# Designing a minibinder against a Curtobacterium ImmA/IrrE family metallo-endopeptidase

Target sequence: MKDLIALAASYGVRIVYCHIDDANGFYDVEDSAVKVDISLTPDEKRSVIAHELGHVHHGHTCGGVHNSRIERQARAYAAYLLVHPIDYAAAERVSADAFHIAEELGVTVELIDDYRAMCIQRLGERTYGRSPRGHLTNDLARALS

Starting binder, 79 residues: SLNERRRRTLRSLFAQIRRAKTLREALSAGADAQVVLSQLEAAPGGVDPAFGPEVLRNIATTAEIVQRLKREEARAASN

Folding the sequences together gives this model.
Amino acid sequence: MKDLIALAASYGVRIVYCHIDDANGFYDVEDSAVKVDISLTPDEKRSVIAHELGHVHHGHTCGGVHNSRIERQARAYAAYLLVHPIDYAAAERVSADAFHIAEELGVTVELIDDYRAMCIQRLGERTYGRSPRGHLTNDLARALS
Amino acid sequence: SLNERRRRTLRSLFAQIRRAKTLREALSAGADAQVVLSQLEAAPGGVDPAFGPEVLRNIATTAEIVQRLKREEARAASN
């Protein structure tokens, strides 16, 4: 967490925990703050902060509504920032289950899925990379395939 | 709210899919729709009981449109 706070400060950005009704976090351009829902777990907080710093890093200013290219950039940034290849390889040798790796590295399952998709080649048939909350998103993906 | 904005954006993307004239256009809007829908599914209250059925209907329509565009592209390629 200290490393993320220091990184945010290097952009002139504060990390603010508050209650947020309908998002896990967002970058508030007018307040120069990444705002994060206080009710999130530590792993979720780390992952959300890194994602929003991806938007800060890339200069995205759309108030939390982003196209797929902009979101892919932020997801790749967060995965690159939070997942060290040596630590990932060590966790994967114990178990290739994405939930196990996410728990070991202190991040969300979604961030591990992003790391696999964007930062390394696919790891074969052992990828278990469906978000528990992605049912409708999976249905849409099937409709598009 | 952020979720209301995301719902409006998702509805607009489904409308873009319905208007698509090429497979590439439909798949491009569809990719953006996947991101926004993923954000809504991850967010507290993002997909409530009233919105979920609307999304399912639009997914079904999307499947029909994509299959139609694939058939049109395949026919053009065989000529």
């Amino acid at each position: 967490m200290k490393d993320l706070i220091a990184l945010a400060a290097s952009y002139g950005v504060r990390i603010v925990y508050c209650h947020i009704d309908d998002a896990n976090g967002f970058y508030d351009v007018e307040d120069s703050a990444v705002k994060v829902d206080i009710s999130l777990t530590p792993d979720e907080k780390r992952s959300v902060i890194a994602h929003e710093l991806g938007h800060v890093h890339h200069g995205h200013t759309c108030g939390g509504v982003h196209n797929s290219r902009i979101e892919r950039q932020a997801r790749a940034y967060a995965a690159y920032l939070l997942v060290h290849p040596i630590d990932y390889a060590a966790a994967e040798r114990v178990s290739a289950d994405a939930f196990h790796i996410a728990e070991e590295l202190g991040v969300t399952v979604e961030l591990i899925d992003d790391y696999r998709a964007m930062c390394i080649q696919r790891l074969g048939e052992r990828t278990y990379g469906r978000s528990p909350r992605g049912h409708l998103t999976n249905d849409l993906a099937r409709a598009l395939s | 709210s952020l979720n209301e904005r995301r719902r409006r954006t998702l509805r607009s993307l489904f409308a873009q899919i319905r208007r698509a004239k090429t497979l590439r256009e439909a798949l491009s809007a569809g990719a953006d729709a996947q991101v926004v829908l993923s954000q809504l599914e991850a967010a507290p209250g993002g997909v409530d009981p009233a919105f979920g059925p609307e999304v399912l209907r639009n997914i079904a329509t999307t499947a029909e449109i994509v299959q139609r565009l694939k058939r049109e592209e395949a026919r053009a390629a065989s000529n």

Every structure and binding effect described here is a computational prediction, not a measurement.

## Binder helices 2 and 3

Could swapping alanine 31 to serine and leucine 37 to isoleucine, both in helix 2, give the binder a tighter hold? No, the predicted hold stays similar, and the starting binder remains the working design. Ser31 only grazes target Leu144, as alanine does. Ile37 keeps leucine's greasy contact with target Leu136, Thr137 and Leu140, although the pose shifts.

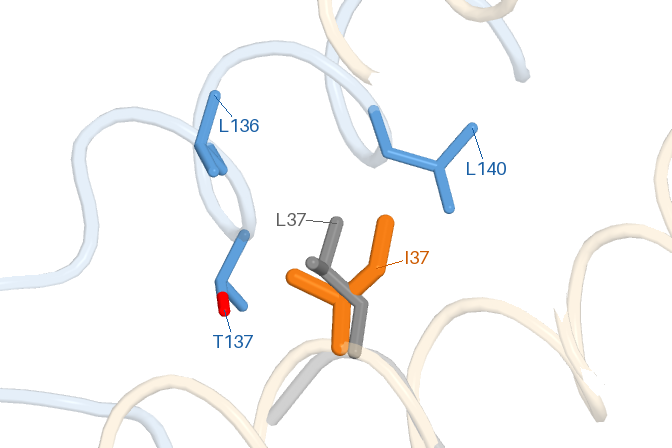
Leucine 37 to isoleucine, with the old side chain gray, the new one orange, and target Leu136, Thr137 and Leu140 blue. These views use one predicted model apiece and draw its polar contacts as dashes; the text counts only contacts that most of the models share.

What do leucine 37 to methionine and glutamine 39 to arginine, in the same helix, do to the strength of the complex? Nothing notable is predicted, so neither is kept. In a shifted pose, Met37 touches target Leu136 and Thr137 but loses Leu140, while position 39 has no lasting contact before or after. Position 37 seems to tolerate several similar-sized hydrophobic side chains.

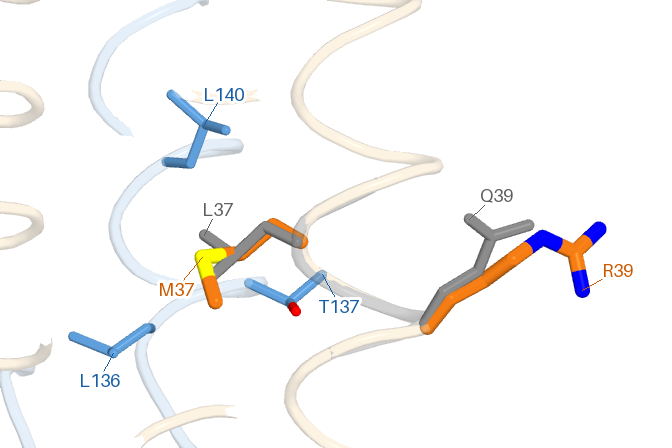
Leucine 37 to methionine and glutamine 39 to arginine, with target Leu136, Thr137 and Leu140.

Could isoleucine 59 to glutamate, in helix 3, boost binding? No, it is predicted to reduce binding and is dropped. Ile59 rests against target Asp139 and Leu140, whereas the variant cannot be placed reliably. A carboxylate would plausibly be repelled by the aspartate and poorly hydrated beside the leucine.

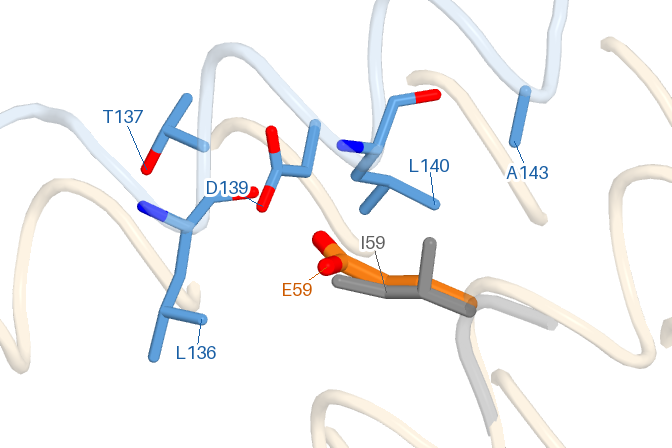
Isoleucine 59 to glutamate, overlaid on the earlier pose near target Leu136, Asp139 and Leu140.

What would you expect from proline 44 to arginine, in a binder loop, with threonine 62 to asparagine in helix 3? Predicted binding is far weaker, and both are discarded. Pro44 has no stable target contact, and Thr62 only brushes target Leu140, Ala143 and Leu144. The variant's pose is uncertain, and such sparse contacts do not explain the loss.

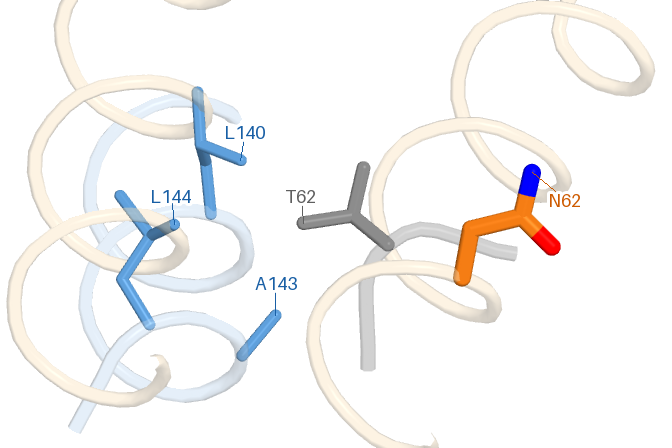
Threonine 62 to asparagine, overlaid on the earlier pose near target Leu140, Ala143 and Leu144.

How do alanine 33 to proline in helix 2 and alanine 63 to valine in helix 3 affect the bound state? The prediction is strong destabilisation, so neither stays. Ala33 skims target Leu140 and Ala63 sits against target Ala143, but the variant finds no dependable pose. Proline may disrupt its helix, branched valine may crowd Ala143, or both.

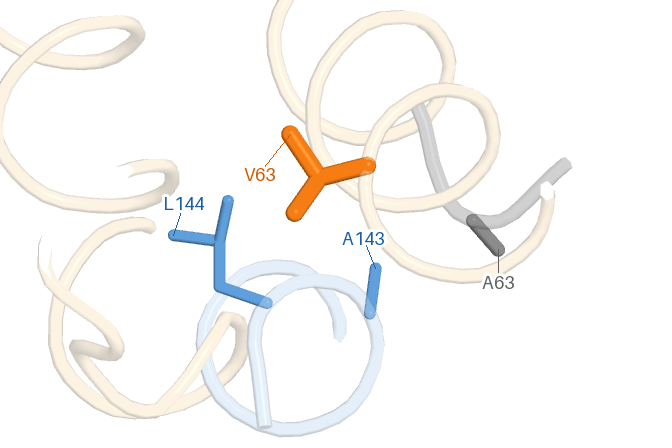
Alanine 63 to valine, overlaid on the earlier pose near target Ala143 and Leu144.

## The middle of helix 2 and the neighbouring helices

Does binding get worse or better with aspartate 32 to phenylalanine and serine 38 to glycine, both in helix 2? Better, the prediction says, and this variant becomes the working design. Asp32 has no regular partner, whereas Phe32 settles against target Asp3, Leu4, Leu7, Leu81 and Leu82. Gly38 gives up a hydrogen bond to target Thr137. The pose shifts, and binder helix 1 gains contact with target Ala6 and Ser10. Burying a ring among leucines is an attractive explanation, though this variant cannot separate the two swaps.

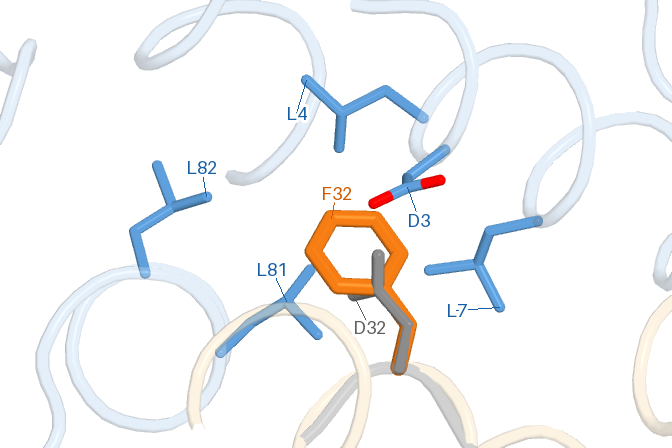
Aspartate 32 to phenylalanine, with target Asp3, Leu4, Leu7, Leu81 and Leu82.

Could isoleucine 59 to alanine with alanine 63 to phenylalanine, in helix 3, tighten the hold? No, the predicted hold is much looser, and the pair is rejected. Ile59 covers target Leu136, Asp139 and Leu140, and Ala63 meets target Ala143. The variant has no trustworthy pose, but shrinking the first could leave a gap, and enlarging the second could cause a clash.

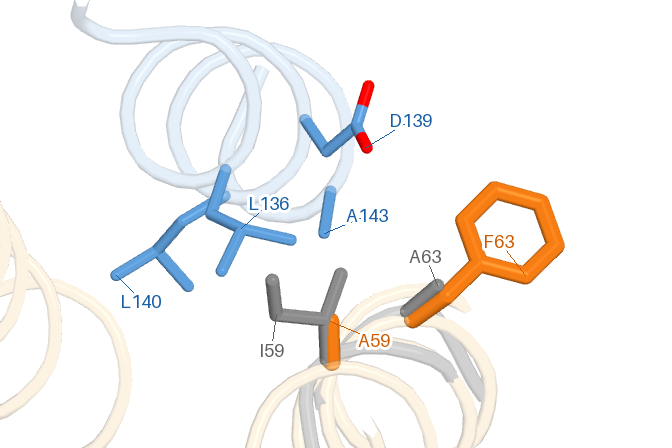
Isoleucine 59 to alanine and alanine 63 to phenylalanine, overlaid on the earlier pose near target Leu136, Asp139, Leu140 and Ala143.

What does glutamine 34 to methionine, in helix 2, do to the complex? It strengthens the modelled complex and joins the working design. Gln34 contacts target Leu140 and Leu144, and Met34 keeps those while adding Thr137 and Ala141. A flexible, nonpolar chain probably suits this largely hydrophobic helix face better than an amide does.

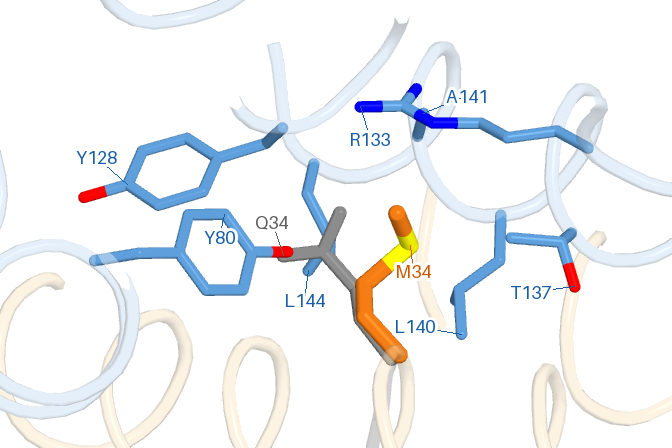
Glutamine 34 to methionine, with target residues including Thr137, Leu140, Ala141 and Leu144.

Could glutamine 16 to arginine in helix 1, with phenylalanine 32 to methionine in helix 2, boost binding? No, computed binding falls, and neither is adopted. Arg16 replaces a hydrogen bond to target Asp3 with a salt bridge, but also approaches the like charge of target Lys2. Met32 retains target Asp3 and Leu4 while losing Leu7 and Leu81. Repulsion and reduced packing could each contribute.

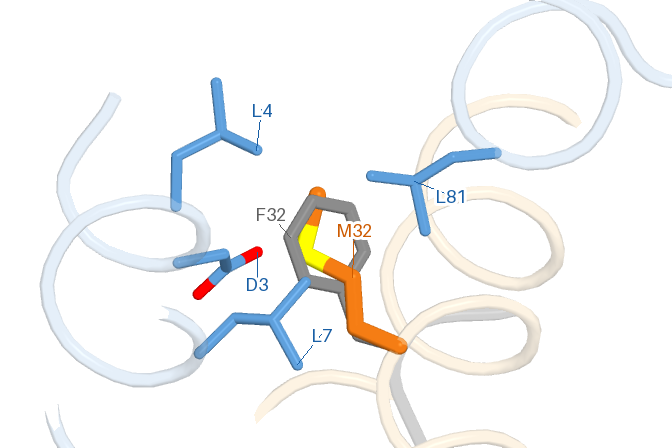
Phenylalanine 32 to methionine, with target Asp3, Leu4, Leu7 and Leu81.

What would you expect alanine 33 to glycine, in helix 2, to do? It is predicted to weaken binding, so alanine stays. Both residues only graze target Leu140, so contacts do not account for the result. Glycine's flexibility may make the helix less stable.

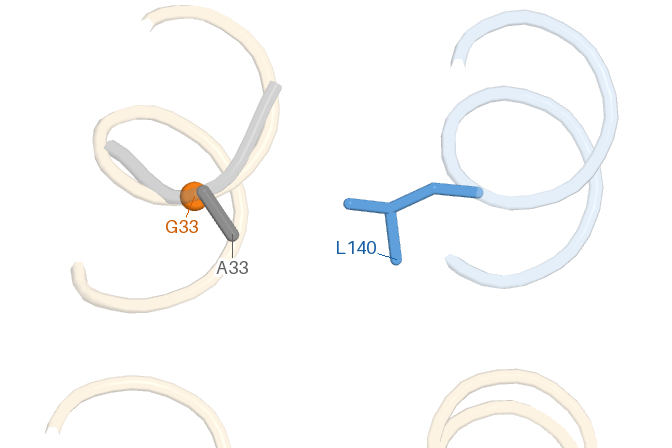
Alanine 33 to glycine, with target Leu140.

## Around binder position 27

How does leucine 27 to glutamine, early in helix 2, affect the bound state? The modelled complex is destabilised, and the swap is dropped. Leu27 nestles against target His84, Ile86 and Leu144, which Gln27 hardly reaches. Binder Thr62 and Val66 gain contact with target Ala143 and Leu144, respectively, but that apparently cannot offset a polar group at a greasy site.

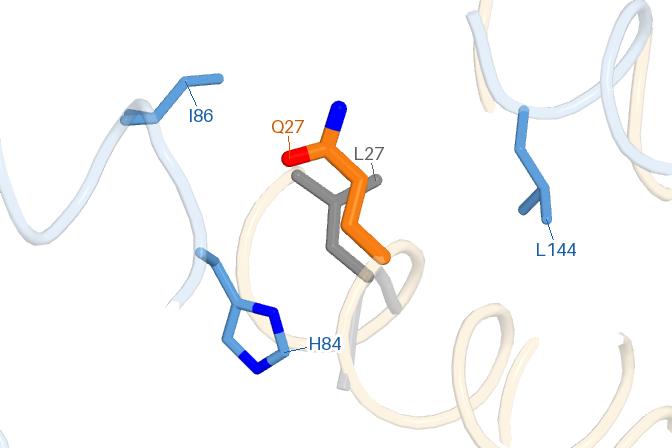
Leucine 27 to glutamine, with target His84, Ile86 and Leu144.

Is binding worse or better with leucine 27 to phenylalanine and glycine 38 to serine, both in helix 2? Neither, by the prediction, so the working design stands. Phe27 keeps leucine's partners, target His84, Ile86 and Leu144. Ser38 restores the hydrogen bond to target Thr137, and binder Thr62 gains target Ala143, without a net benefit.

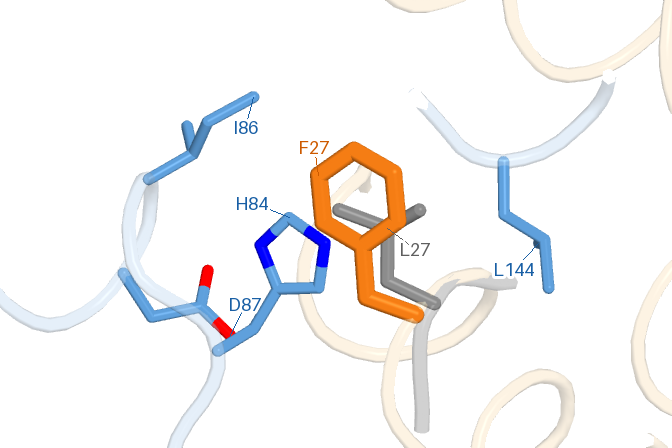
Leucine 27 to phenylalanine, with target His84, Ile86, Asp87 and Leu144.

Could leucine 27 to phenylalanine, paired instead with leucine 56 to lysine in helix 3, tighten the hold? Yes, the predicted hold is tighter, and both enter the working design. Phe27 and Thr62 make the same contacts as in the previous variant. Lys56 touches target Leu136 just as leucine does, presumably through its hydrocarbon stem. The contacts do not explain the gain, and neither swap can be credited alone.

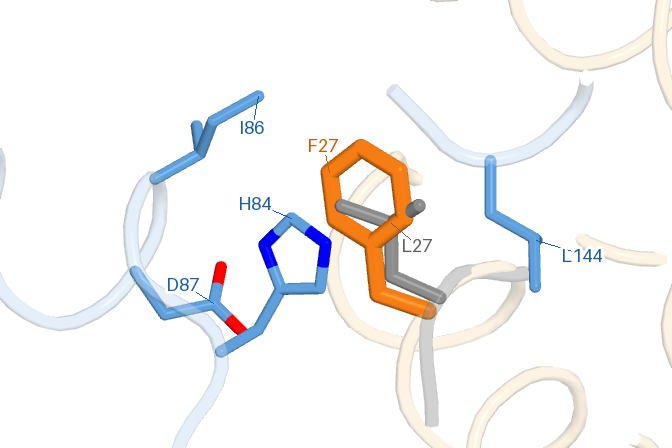
Leucine 27 to phenylalanine, with target His84, Ile86, Asp87 and Leu144.

## Along helix 2 and across to position 59

What do valine 35 to tyrosine and glutamate 41 to phenylalanine, in helix 2, do to the complex? They are predicted to weaken it greatly and are discarded. Val35 lies against target Leu7. Glu41 hydrogen-bonds to the backbone of target His135, Leu136 and Thr137, and to the Thr137 side chain. The variant yields no reliable pose. Phenylalanine cannot make those bonds, and tyrosine may be too bulky.

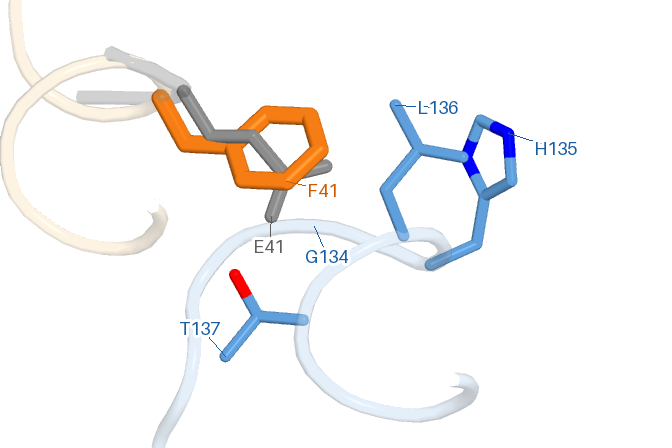
Glutamate 41 to phenylalanine, overlaid on the earlier pose near target Gly134, His135, Leu136 and Thr137.

Could alanine 42 to leucine in helix 2, with isoleucine 59 to arginine in helix 3, boost binding? No, predicted binding drops sharply, so neither is kept. Position 42 has no lasting contact either way. Arg59 leaves isoleucine's site on target Leu136, Asp139 and Leu140 for Leu144 and Ser145, hydrogen-bonding to the Leu144 backbone. The pose shifts, and binder Phe27 loses Leu144. A long, charged chain may fit the original site poorly.

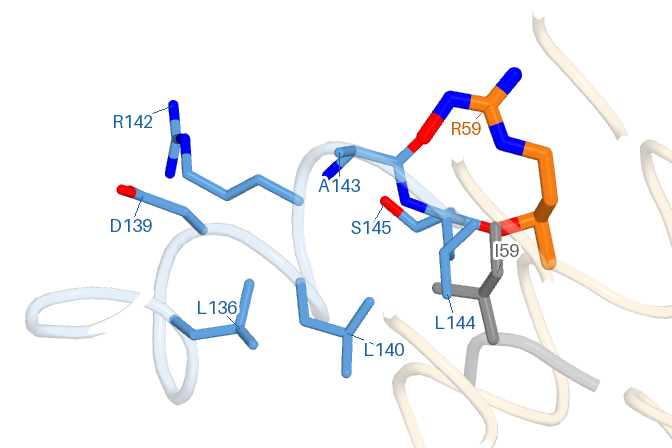
Isoleucine 59 to arginine, with target residues including Leu136, Asp139, Leu140, Leu144 and Ser145.

What would you expect from phenylalanine 32 to serine, in helix 2? Predicted binding is far weaker, and phenylalanine stays. Ser32 keeps none of the ring's contacts with target Asp3, Leu4, Leu7 and Leu81. The pose shifts, and binder Arg5 and Arg6 lose backbone hydrogen bonds to target Ala9 and Ser10. This lone swap suggests that the ring anchors this side of the interface.

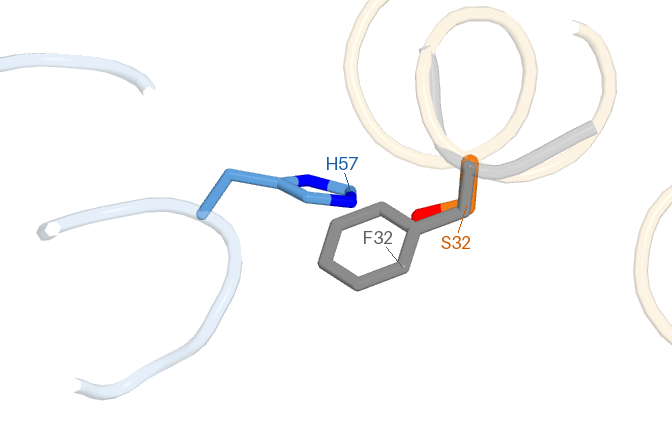
Phenylalanine 32 to serine, with the old binder overlaid on the new pose and target His57 drawn.

How do glutamate 41 to valine in helix 2 and isoleucine 59 to methionine in helix 3 affect the bound state? They destabilise it in the prediction, and both are dropped. Val41 loses glutamate's hydrogen bonds and only brushes target Thr137. Met59 keeps target Asp139 and Leu140 but loses Leu136, as does binder Val55. Either swap could be responsible.

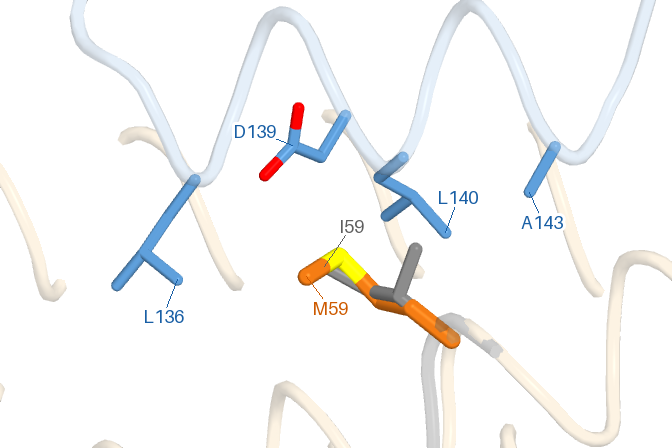
Isoleucine 59 to methionine, with target Leu136, Asp139, Leu140 and Ala143.

Does binding get worse or better with glutamate 41 to leucine alone? Worse, by the prediction, so glutamate stays. Leu41 still touches target Leu136 but makes none of the hydrogen bonds, and binder Met34 and Leu37 lose target Thr137. Glutamate probably caps the exposed backbone NH groups where the target helix begins, which no hydrocarbon side chain can do.

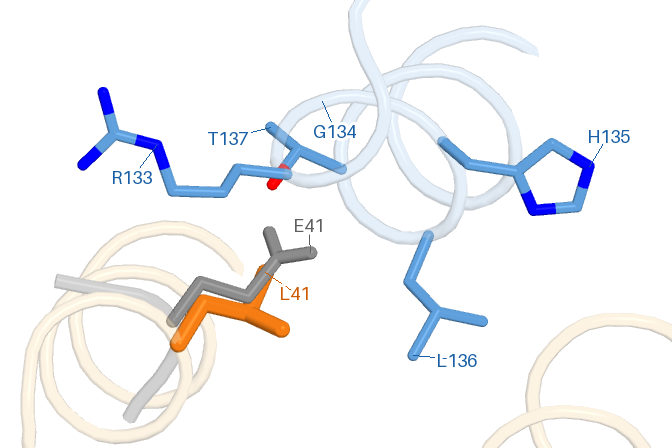
Glutamate 41 to leucine, with target residues including Gly134, His135, Leu136 and Thr137.

## The whole interface

The best design carries leucine 27 to phenylalanine, aspartate 32 to phenylalanine, glutamine 34 to methionine, serine 38 to glycine and leucine 56 to lysine. It is predicted to bind far better than the starting binder, with a confidently modelled interface.

Its sequence: SLNERRRRTLRSLFAQIRRAKTLREAFSAGAFAMVVLGQLEAAPGGVDPAFGPEVKRNIATTAEIVQRLKREEARAASN

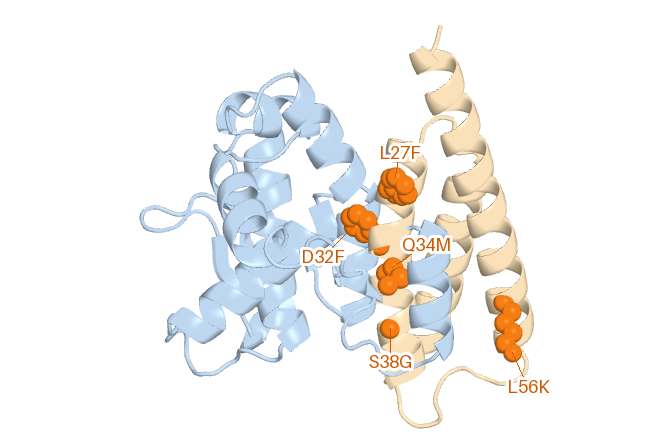
The final complex, with the target pale blue, the binder pale orange and side chains that differ from the start as orange spheres.

The predictions favor hydrophobic cover over two parts of this target. Its Leu4, Leu7 and Leu81 suit a large nonpolar group such as binder Phe32. Its helix from Leu136 to Leu144 suits methionine at binder position 34, a medium hydrophobic chain at 37 and isoleucine at 59. Binder position 27 accepts leucine or phenylalanine against target His84, Ile86 and Leu144.

They also favor a polar anchor, binder Glu41, bonded to the target backbone from His135 to Thr137. Avoid hydrophobic replacements there, serine at 32, glutamine at 27, and glycine or probably proline at 33. Charge at 59 also looks unfavorable, as does bulk at 63, though the evidence for 63 comes only from paired swaps.